Student: The target is a sigma factor-like helix-turn-helix DNA-binding protein from Eubacteriales.

Its sequence is MNNREKIKWLEQYRREQSRLRMLCTELDALRAQGWELCRARDGREDAPMPDWLARDLAQARQEMEVQGARCVLLRRRVVKAISRLEDERQREVLCRRFLQGQTVAEAADEMGVVPRRVEQLQTEGVRLLAVEVQETGTETAKKARLKRGTPDL

The starting minibinder is DDEDEEGDELIRELARAQRRFRRVYRRFIAVQRREDEEDDEDDEEVIRELLRQLLELLDKIEKLIYKLLAQ

Here is the predicted structure of the unmutated complex.
Amino acid sequence: MNNREKIKWLEQYRREQSRLRMLCTELDALRAQGWELCRARDGREDAPMPDWLARDLAQARQEMEVQGARCVLLRRRVVKAISRLEDERQREVLCRRFLQGQTVAEAADEMGVVPRRVEQLQTEGVRLLAVEVQETGTETAKKARLKRGTPDL
Amino acid sequence: DDEDEEGDELIRELARAQRRFRRVYRRFIAVQRREDEEDDEDDEEVIRELLRQLLELLDKIEKLIYKLLAQ
Repeated sequence: MNNREKIKWLEQYRREQSRLRMLCTELDALRAQGWELCRARDGREDAPMPDWLARDLAQARQEMEVQGARCVLLRRRVVKAISRLEDERQREVLCRRFLQGQTVAEAADEMGVVPRRVEQLQTEGVRLLAVEVQETGTETAKKARLKRGTPDL
Repeated sequence: DDEDEEGDELIRELARAQRRFRRVYRRFIAVQRREDEEDDEDDEEVIRELLRQLLELLDKIEKLIYKLLAQ
């Protein structure tokens, strides 16, 4: 993989985490409705218990858990790849930038260096990063072979 | 190694919460179907209690997922 492809791979975790946050936000509205229906003290809202509410909660839970599992597994792959770097400062920059989501300026401030130094550490860390392509690489290789018609030897 | 112990416990807690959610959900649906047919006041209170449990389990599941992501 070239450096651009490695950066896109590193950025994957933050995107999937953002999607998880969106699903959780959508669930907040359903939970708010559910808690309102649980309040029996007043009895002023005599609306019958909607049959769709529990089903929608269960569906949203499943979507959240599926997306959460994707995030956990991807995070583990990213952490493993970063942990193989020998340079501690390169590891720290990649963690701050791609796991914690800090900007270059934020990482520089916390590390006590200028932003250009963070960019240098990132570029060299990415260059040295060993990314093992699993499912995506297999699918990409098949598509490229079919597109070009080259036999696999 | 030492950090793996905490992560493994979080995964086990998550699995327990997921199983309990499915169990409570199935009971909620069964009781709600019965209540629609007979309009039993005791069933209305049971349904509300089961909904409360589902909501608490959702909160726990979400928190456990984010604890795993904070490692």

Where do they meet?

Tutor: The binder's two helices lie along a mostly helical target surface, where hydrophobic patches around W35, M49 and V72 are flanked by charged residues. All structures and binding outcomes here are computed, not measured.

Student: The first candidate has I11->W, Q18->Y and R48->V. Binder I11 grazes target R76, Q18 hydrogen-bonds to target E65, and R48 brushes target L37 and C38. What happens?

Tutor: Predicted binding is about the same, so the start remains the baseline. W11 reaches target A69, V72 and R76, Y18 lies against R61 and E65, and V48 meets C38 and R41. The added packing may just offset the lost hydrogen bond.

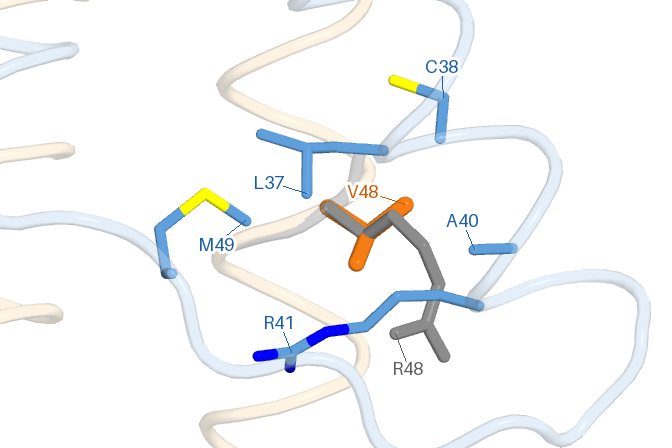
R48->V near target C38 and R41, with the old side chain gray, the new one orange and target residues blue. The close-ups each come from a single predicted structure, whose polar contacts are dashed; the text counts only contacts that most of the models share.

Student: What about G7->F, where glycine has no lasting target contact?

Tutor: The modelled interaction gets stronger, making this the baseline. F7 rests against target V72 and R76. The ring probably covers exposed nonpolar surface, and replacing glycine may also steady the helix.

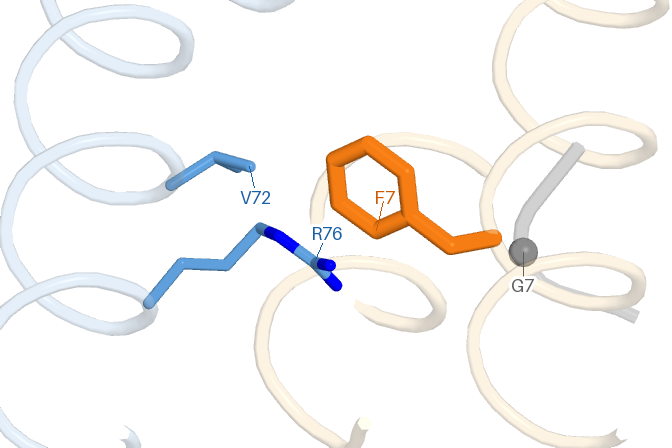
G7->F beside target V72 and R76, with the old binder laid onto the new pose.

Student: Now F21->L, F28->Q and Y66->F. The old rings touch target A58 and R61, M49 and A54, and L20 and C24, respectively.

Tutor: This candidate is predicted to bind far worse, with no reliable placement, and is dropped. Losing the rings at binder 21 and 28 may strip away packing, but no mutation is isolated.

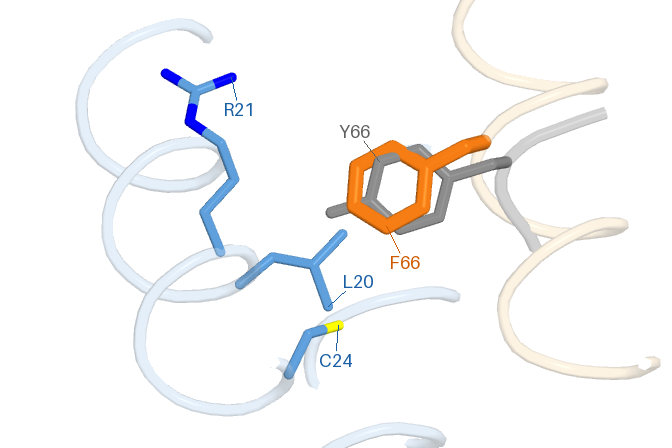
Y66->F near target L20, R21 and C24.

Student: And R22->K, L51->F and L69->Y? Binder R22 touches target D152, L51 nestles among target G34, C38, M49 and L53, and L69 meets target C71, V72 and R75.

Tutor: The predicted effect is strongly negative, so the baseline stays. The pose is too uncertain to read, though the rings may crowd spaces that suit leucine.

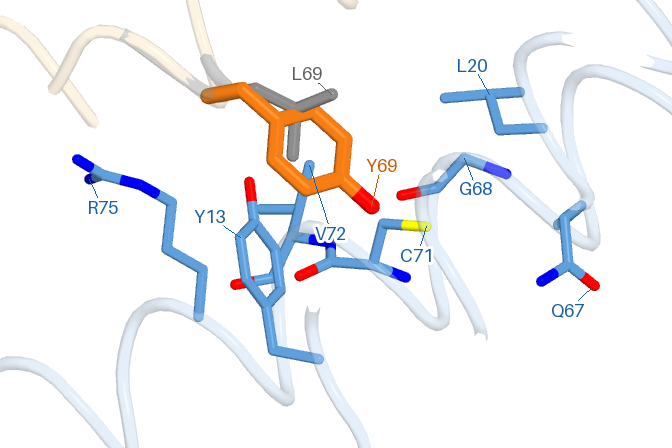
L69->Y near target C71, V72 and R75, with the variant laid onto the earlier pose.

Student: Take I47->A, R48->P and D59->R. Binder I47 touches target M49, R48 hydrogen-bonds to target A47's backbone, and D59 forms a salt bridge with target R31.

Tutor: The modelled interaction hardly changes, and none is kept. Binder A47 only grazes M49, P48 meets target R41 and M49, and R59 faces R31's like charge. That salt bridge seems dispensable.

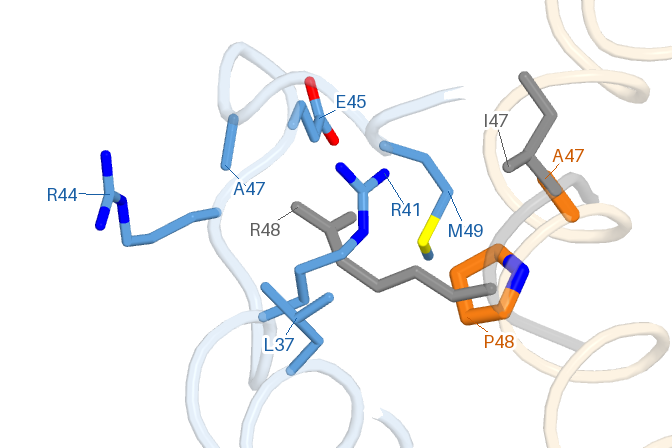
R48->P and I47->A near target R41 and M49.

Student: What of D4->E, Q18->M and Y25->F? Binder D4 pairs with target R76, Q18 bonds to target E65, and Y25 covers target A54, R55 and A58.

Tutor: Together they are predicted to weaken binding, and are set aside. The binder shifts: E4 pairs with target R75, M18 touches R61, M64 and E65, and F25 loses R55. Binder F21, F28 and L51 also lose contacts, which may explain the decline.

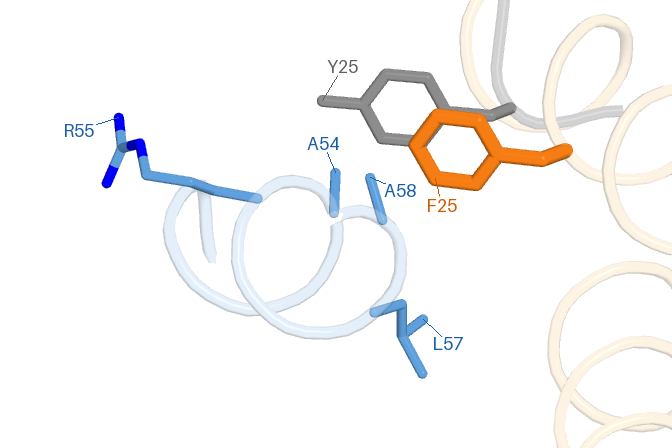
Y25->F beside target A54, R55 and A58.

Student: Next come F28->H, R48->M and E49->Q. Binder F28 touches target M49 and A54, R48 bonds to target A47's backbone, and E49 has no stable partner.

Tutor: The modelled interaction gets much weaker, without a dependable pose, so the baseline holds. Position 48 has tolerated other mutations, while both polar replacements of F28 accompany large losses. Its hydrophobic ring is the likelier need.

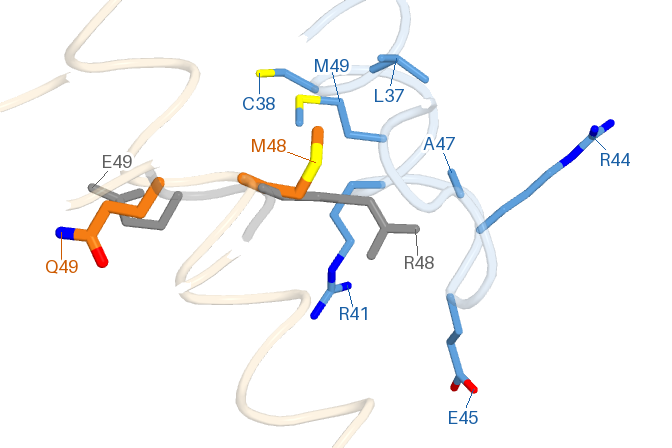
R48->M and E49->Q near target C38, R41 and M49.

Student: How about D4->E, D36->R and E44->K? Binder D4 pairs with target R76, D36 sits near the like-charged target D51, and E44 has no regular contact.

Tutor: This candidate is predicted to bind better and becomes the baseline. E4 bridges to target R76 and K142, though close to E139; R36 pairs with D51; K44 stays free. Turning repulsion into attraction plausibly helps, but the credit is shared.

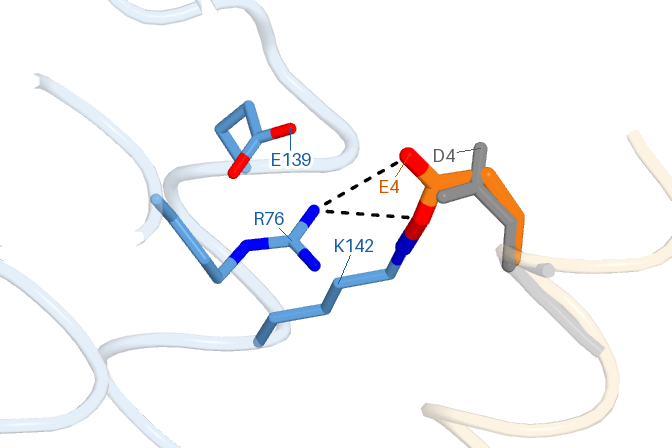
D4->E among target R76, E139 and K142.

Student: And E62->L alone? The glutamate touches target C24 and M64 and pairs with R31, but lies near acidic D28.

Tutor: The predicted effect is about neutral, and it isn't kept. L62 meets target C24, L27 and D28, and the pose shifts. Removing the repulsion also removes the salt bridge, so the two may cancel.

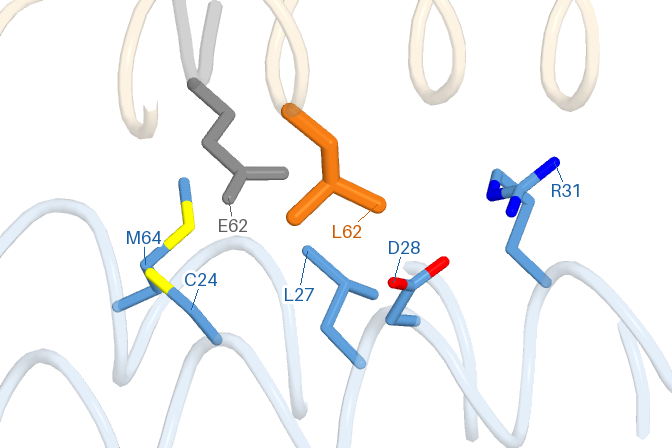
E62->L among target C24, L27, D28 and R31.

Student: Consider Y25->F, D39->G and Q71->V. Binder Y25 covers target A54, R55 and A58, loop residue D39 has no steady partner, and Q71 skims target R75.

Tutor: Predicted binding stays level, as does the baseline. F25 keeps A54 and A58, G39 remains free, and V71 still skims R75. The tyrosine hydroxyl appears optional here.

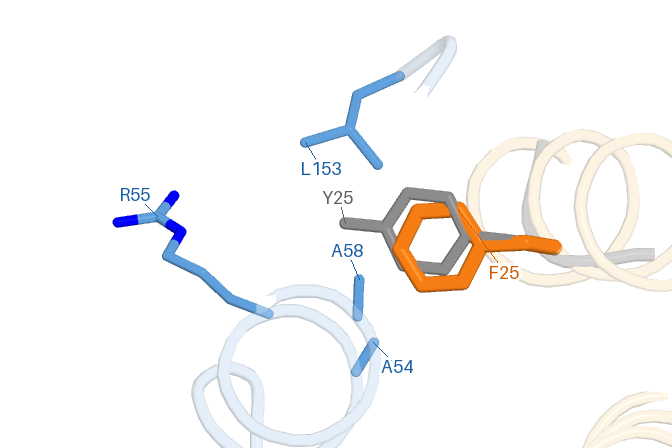
Y25->F near target A54, R55 and A58.

Student: What about R12->W, I61->R and L69->F? Binder R12 brushes target R145, I61 touches target R61, M64 and E65, and L69 meets target C71, V72 and R75.

Tutor: They are predicted to weaken binding sharply, and are discarded. In a shifted pose, W12 finds no partner and F69 extends to target Y13, Q17 and L20. The binder's new arginine touches only target R61, so trading hydrophobic packing for a like charge may contribute.

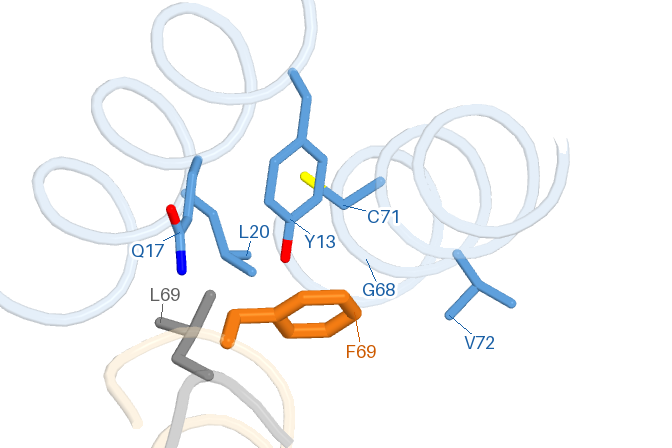
L69->F near target Y13, Q17 and L20, with the old binder laid onto the new pose.

Student: Then F21->Y, L51->V and L55->F? Binder F21 touches target A58 and R61, L51 sits among target G34, C38, M49 and L53, and L55 lies against target R31, G34, W35 and L57.

Tutor: The candidate is predicted to bind much worse and isn't carried forward. Y21 loses A58 and V51 keeps only M49, while F55 retains leucine's partners. Valine may be too short for its hollow, though the other mutations could matter too.

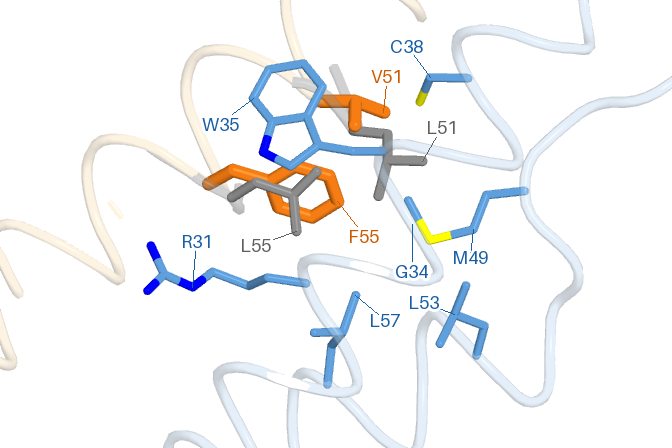
L55->F and L51->V near target G34, W35 and M49.

Student: And L69->H by itself, where leucine touches target C71 and V72 and its backbone bond involves R75?

Tutor: The modelled interaction gets weaker, so leucine stays. H69 keeps the same partners, so contacts don't explain it. Since tyrosine and phenylalanine here also accompany losses, this spot may prefer an aliphatic side chain to a ring.

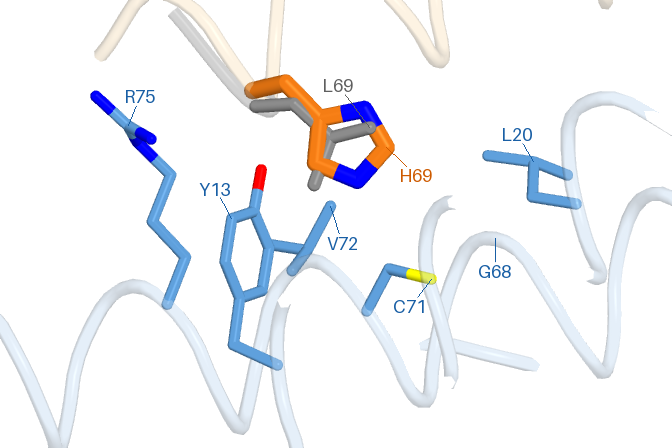
L69->H beside target C71, V72 and R75.

Student: Now L14->W, E62->K and Y66->W. Binder L14 grazes target L146, E62 pairs with target R31 near D28, and Y66 touches target L20 and C24.

Tutor: The predicted effect is positive, and all three enter the baseline. W14 spreads over target E65, G68, A69 and L146, K62 forms a salt bridge with D28, and W66 covers Q17, L20, R21 and C24. Broader packing and matched charges probably help, in unknown proportions.

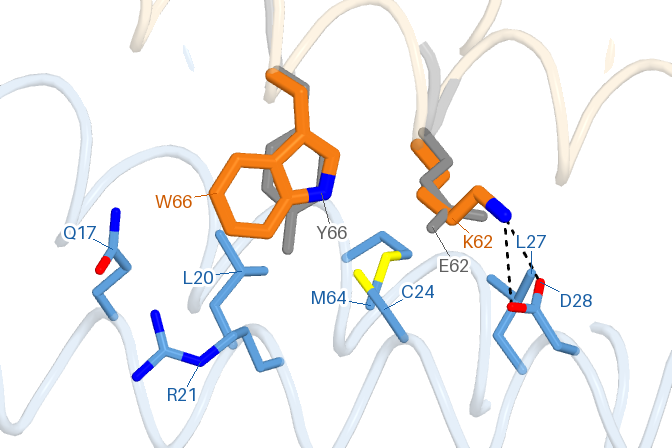
E62->K and Y66->W near target L20, R21, C24 and D28.

Student: What do E4->P, R36->A and R48->D do? Binder E4 pairs with target R76, R36 with target D51, and R48 leans on target R41.

Tutor: Predicted binding scarcely moves, so the baseline stands. P4 and A36 lose their partners, but D48 pairs with R41 and binder E3 takes over R76. These outlying salt bridges look interchangeable.

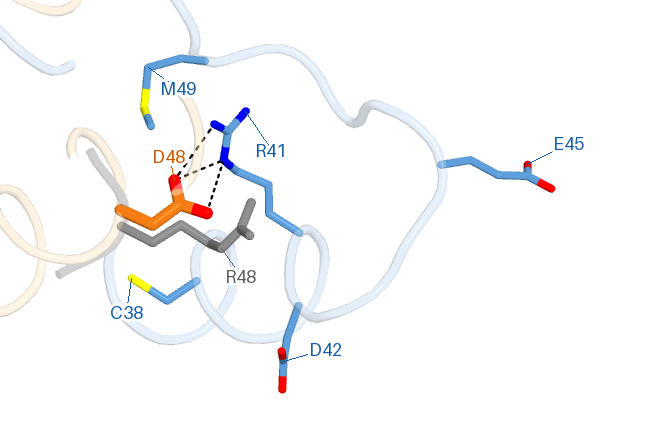
R48->D near target C38 and R41.

Student: And F7->Q, Q32->L and I65->N? Binder F7 covers target V72 and R76, Q32 brushes target M49, P50 and A54, and I65 touches target M64 and G68.

Tutor: There is little predicted change, and none is adopted. Q7 makes only faint contact, L32 settles against M49, and N65 hydrogen-bonds to M64's backbone. These gains may compensate for losing F7's ring.

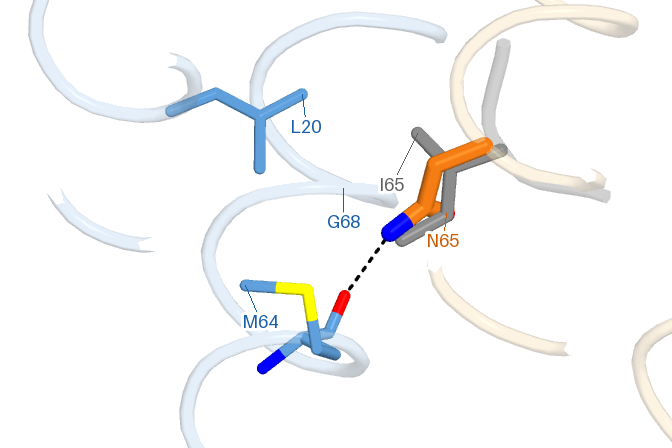
I65->N beside target M64 and G68.

Student: What about A15->E, where alanine touches target G149?

Tutor: The modelled interaction is essentially unchanged, so alanine stays. E15 has no lasting partner, suggesting that this loop contact contributes little.

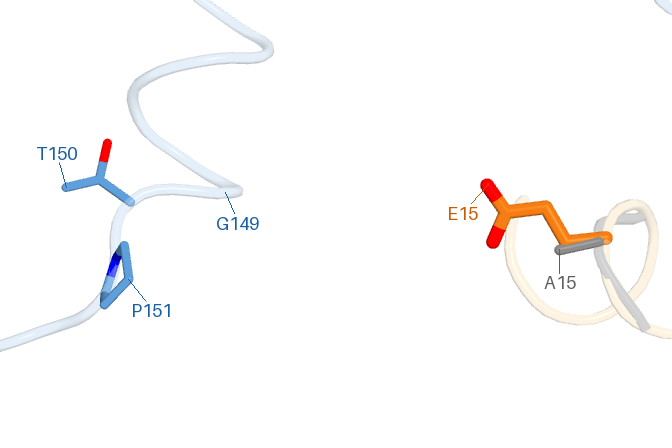
A15->E near target G149, T150 and P151.

Student: Which design comes out best, and what does this target want?

Tutor: The baseline carrying D4->E, G7->F, L14->W, D36->R, E44->K, E62->K and Y66->W is predicted to bind far better than the start, with a confidently modelled interface.

Its sequence is DDEEEEFDELIREWARAQRRFRRVYRRFIAVQRREREEDDEDDKEVIRELLRQLLELLDKIKKLIWKLLAQ

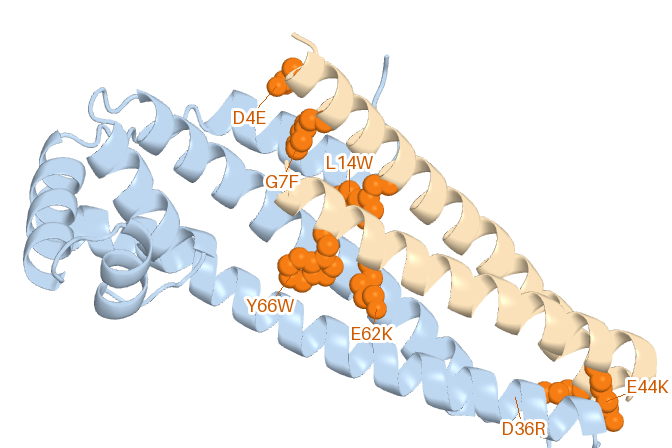
The final complex, with the target pale blue, the binder pale orange and side chains that differ from the start as orange spheres.

Tutor: The predictions favor a long hydrophobic face: binder F21, F28 and an aromatic at 25 along target A54 to R61, L51 by target M49, L55 by target W35, L58 by target L27, and L69 by target V72. They also favor large rings at binder 7, 14 and 66, and charges complementing target D28 and D51, though only F7's benefit is isolated, and even it later proves replaceable. Binder positions 4, 15 and 48 look tolerant.

They disfavor histidine at binder 69. Less certainly, because these come in groups, they argue against other rings there, polar residues at 28, arginine at 61, and replacing F21 or L51.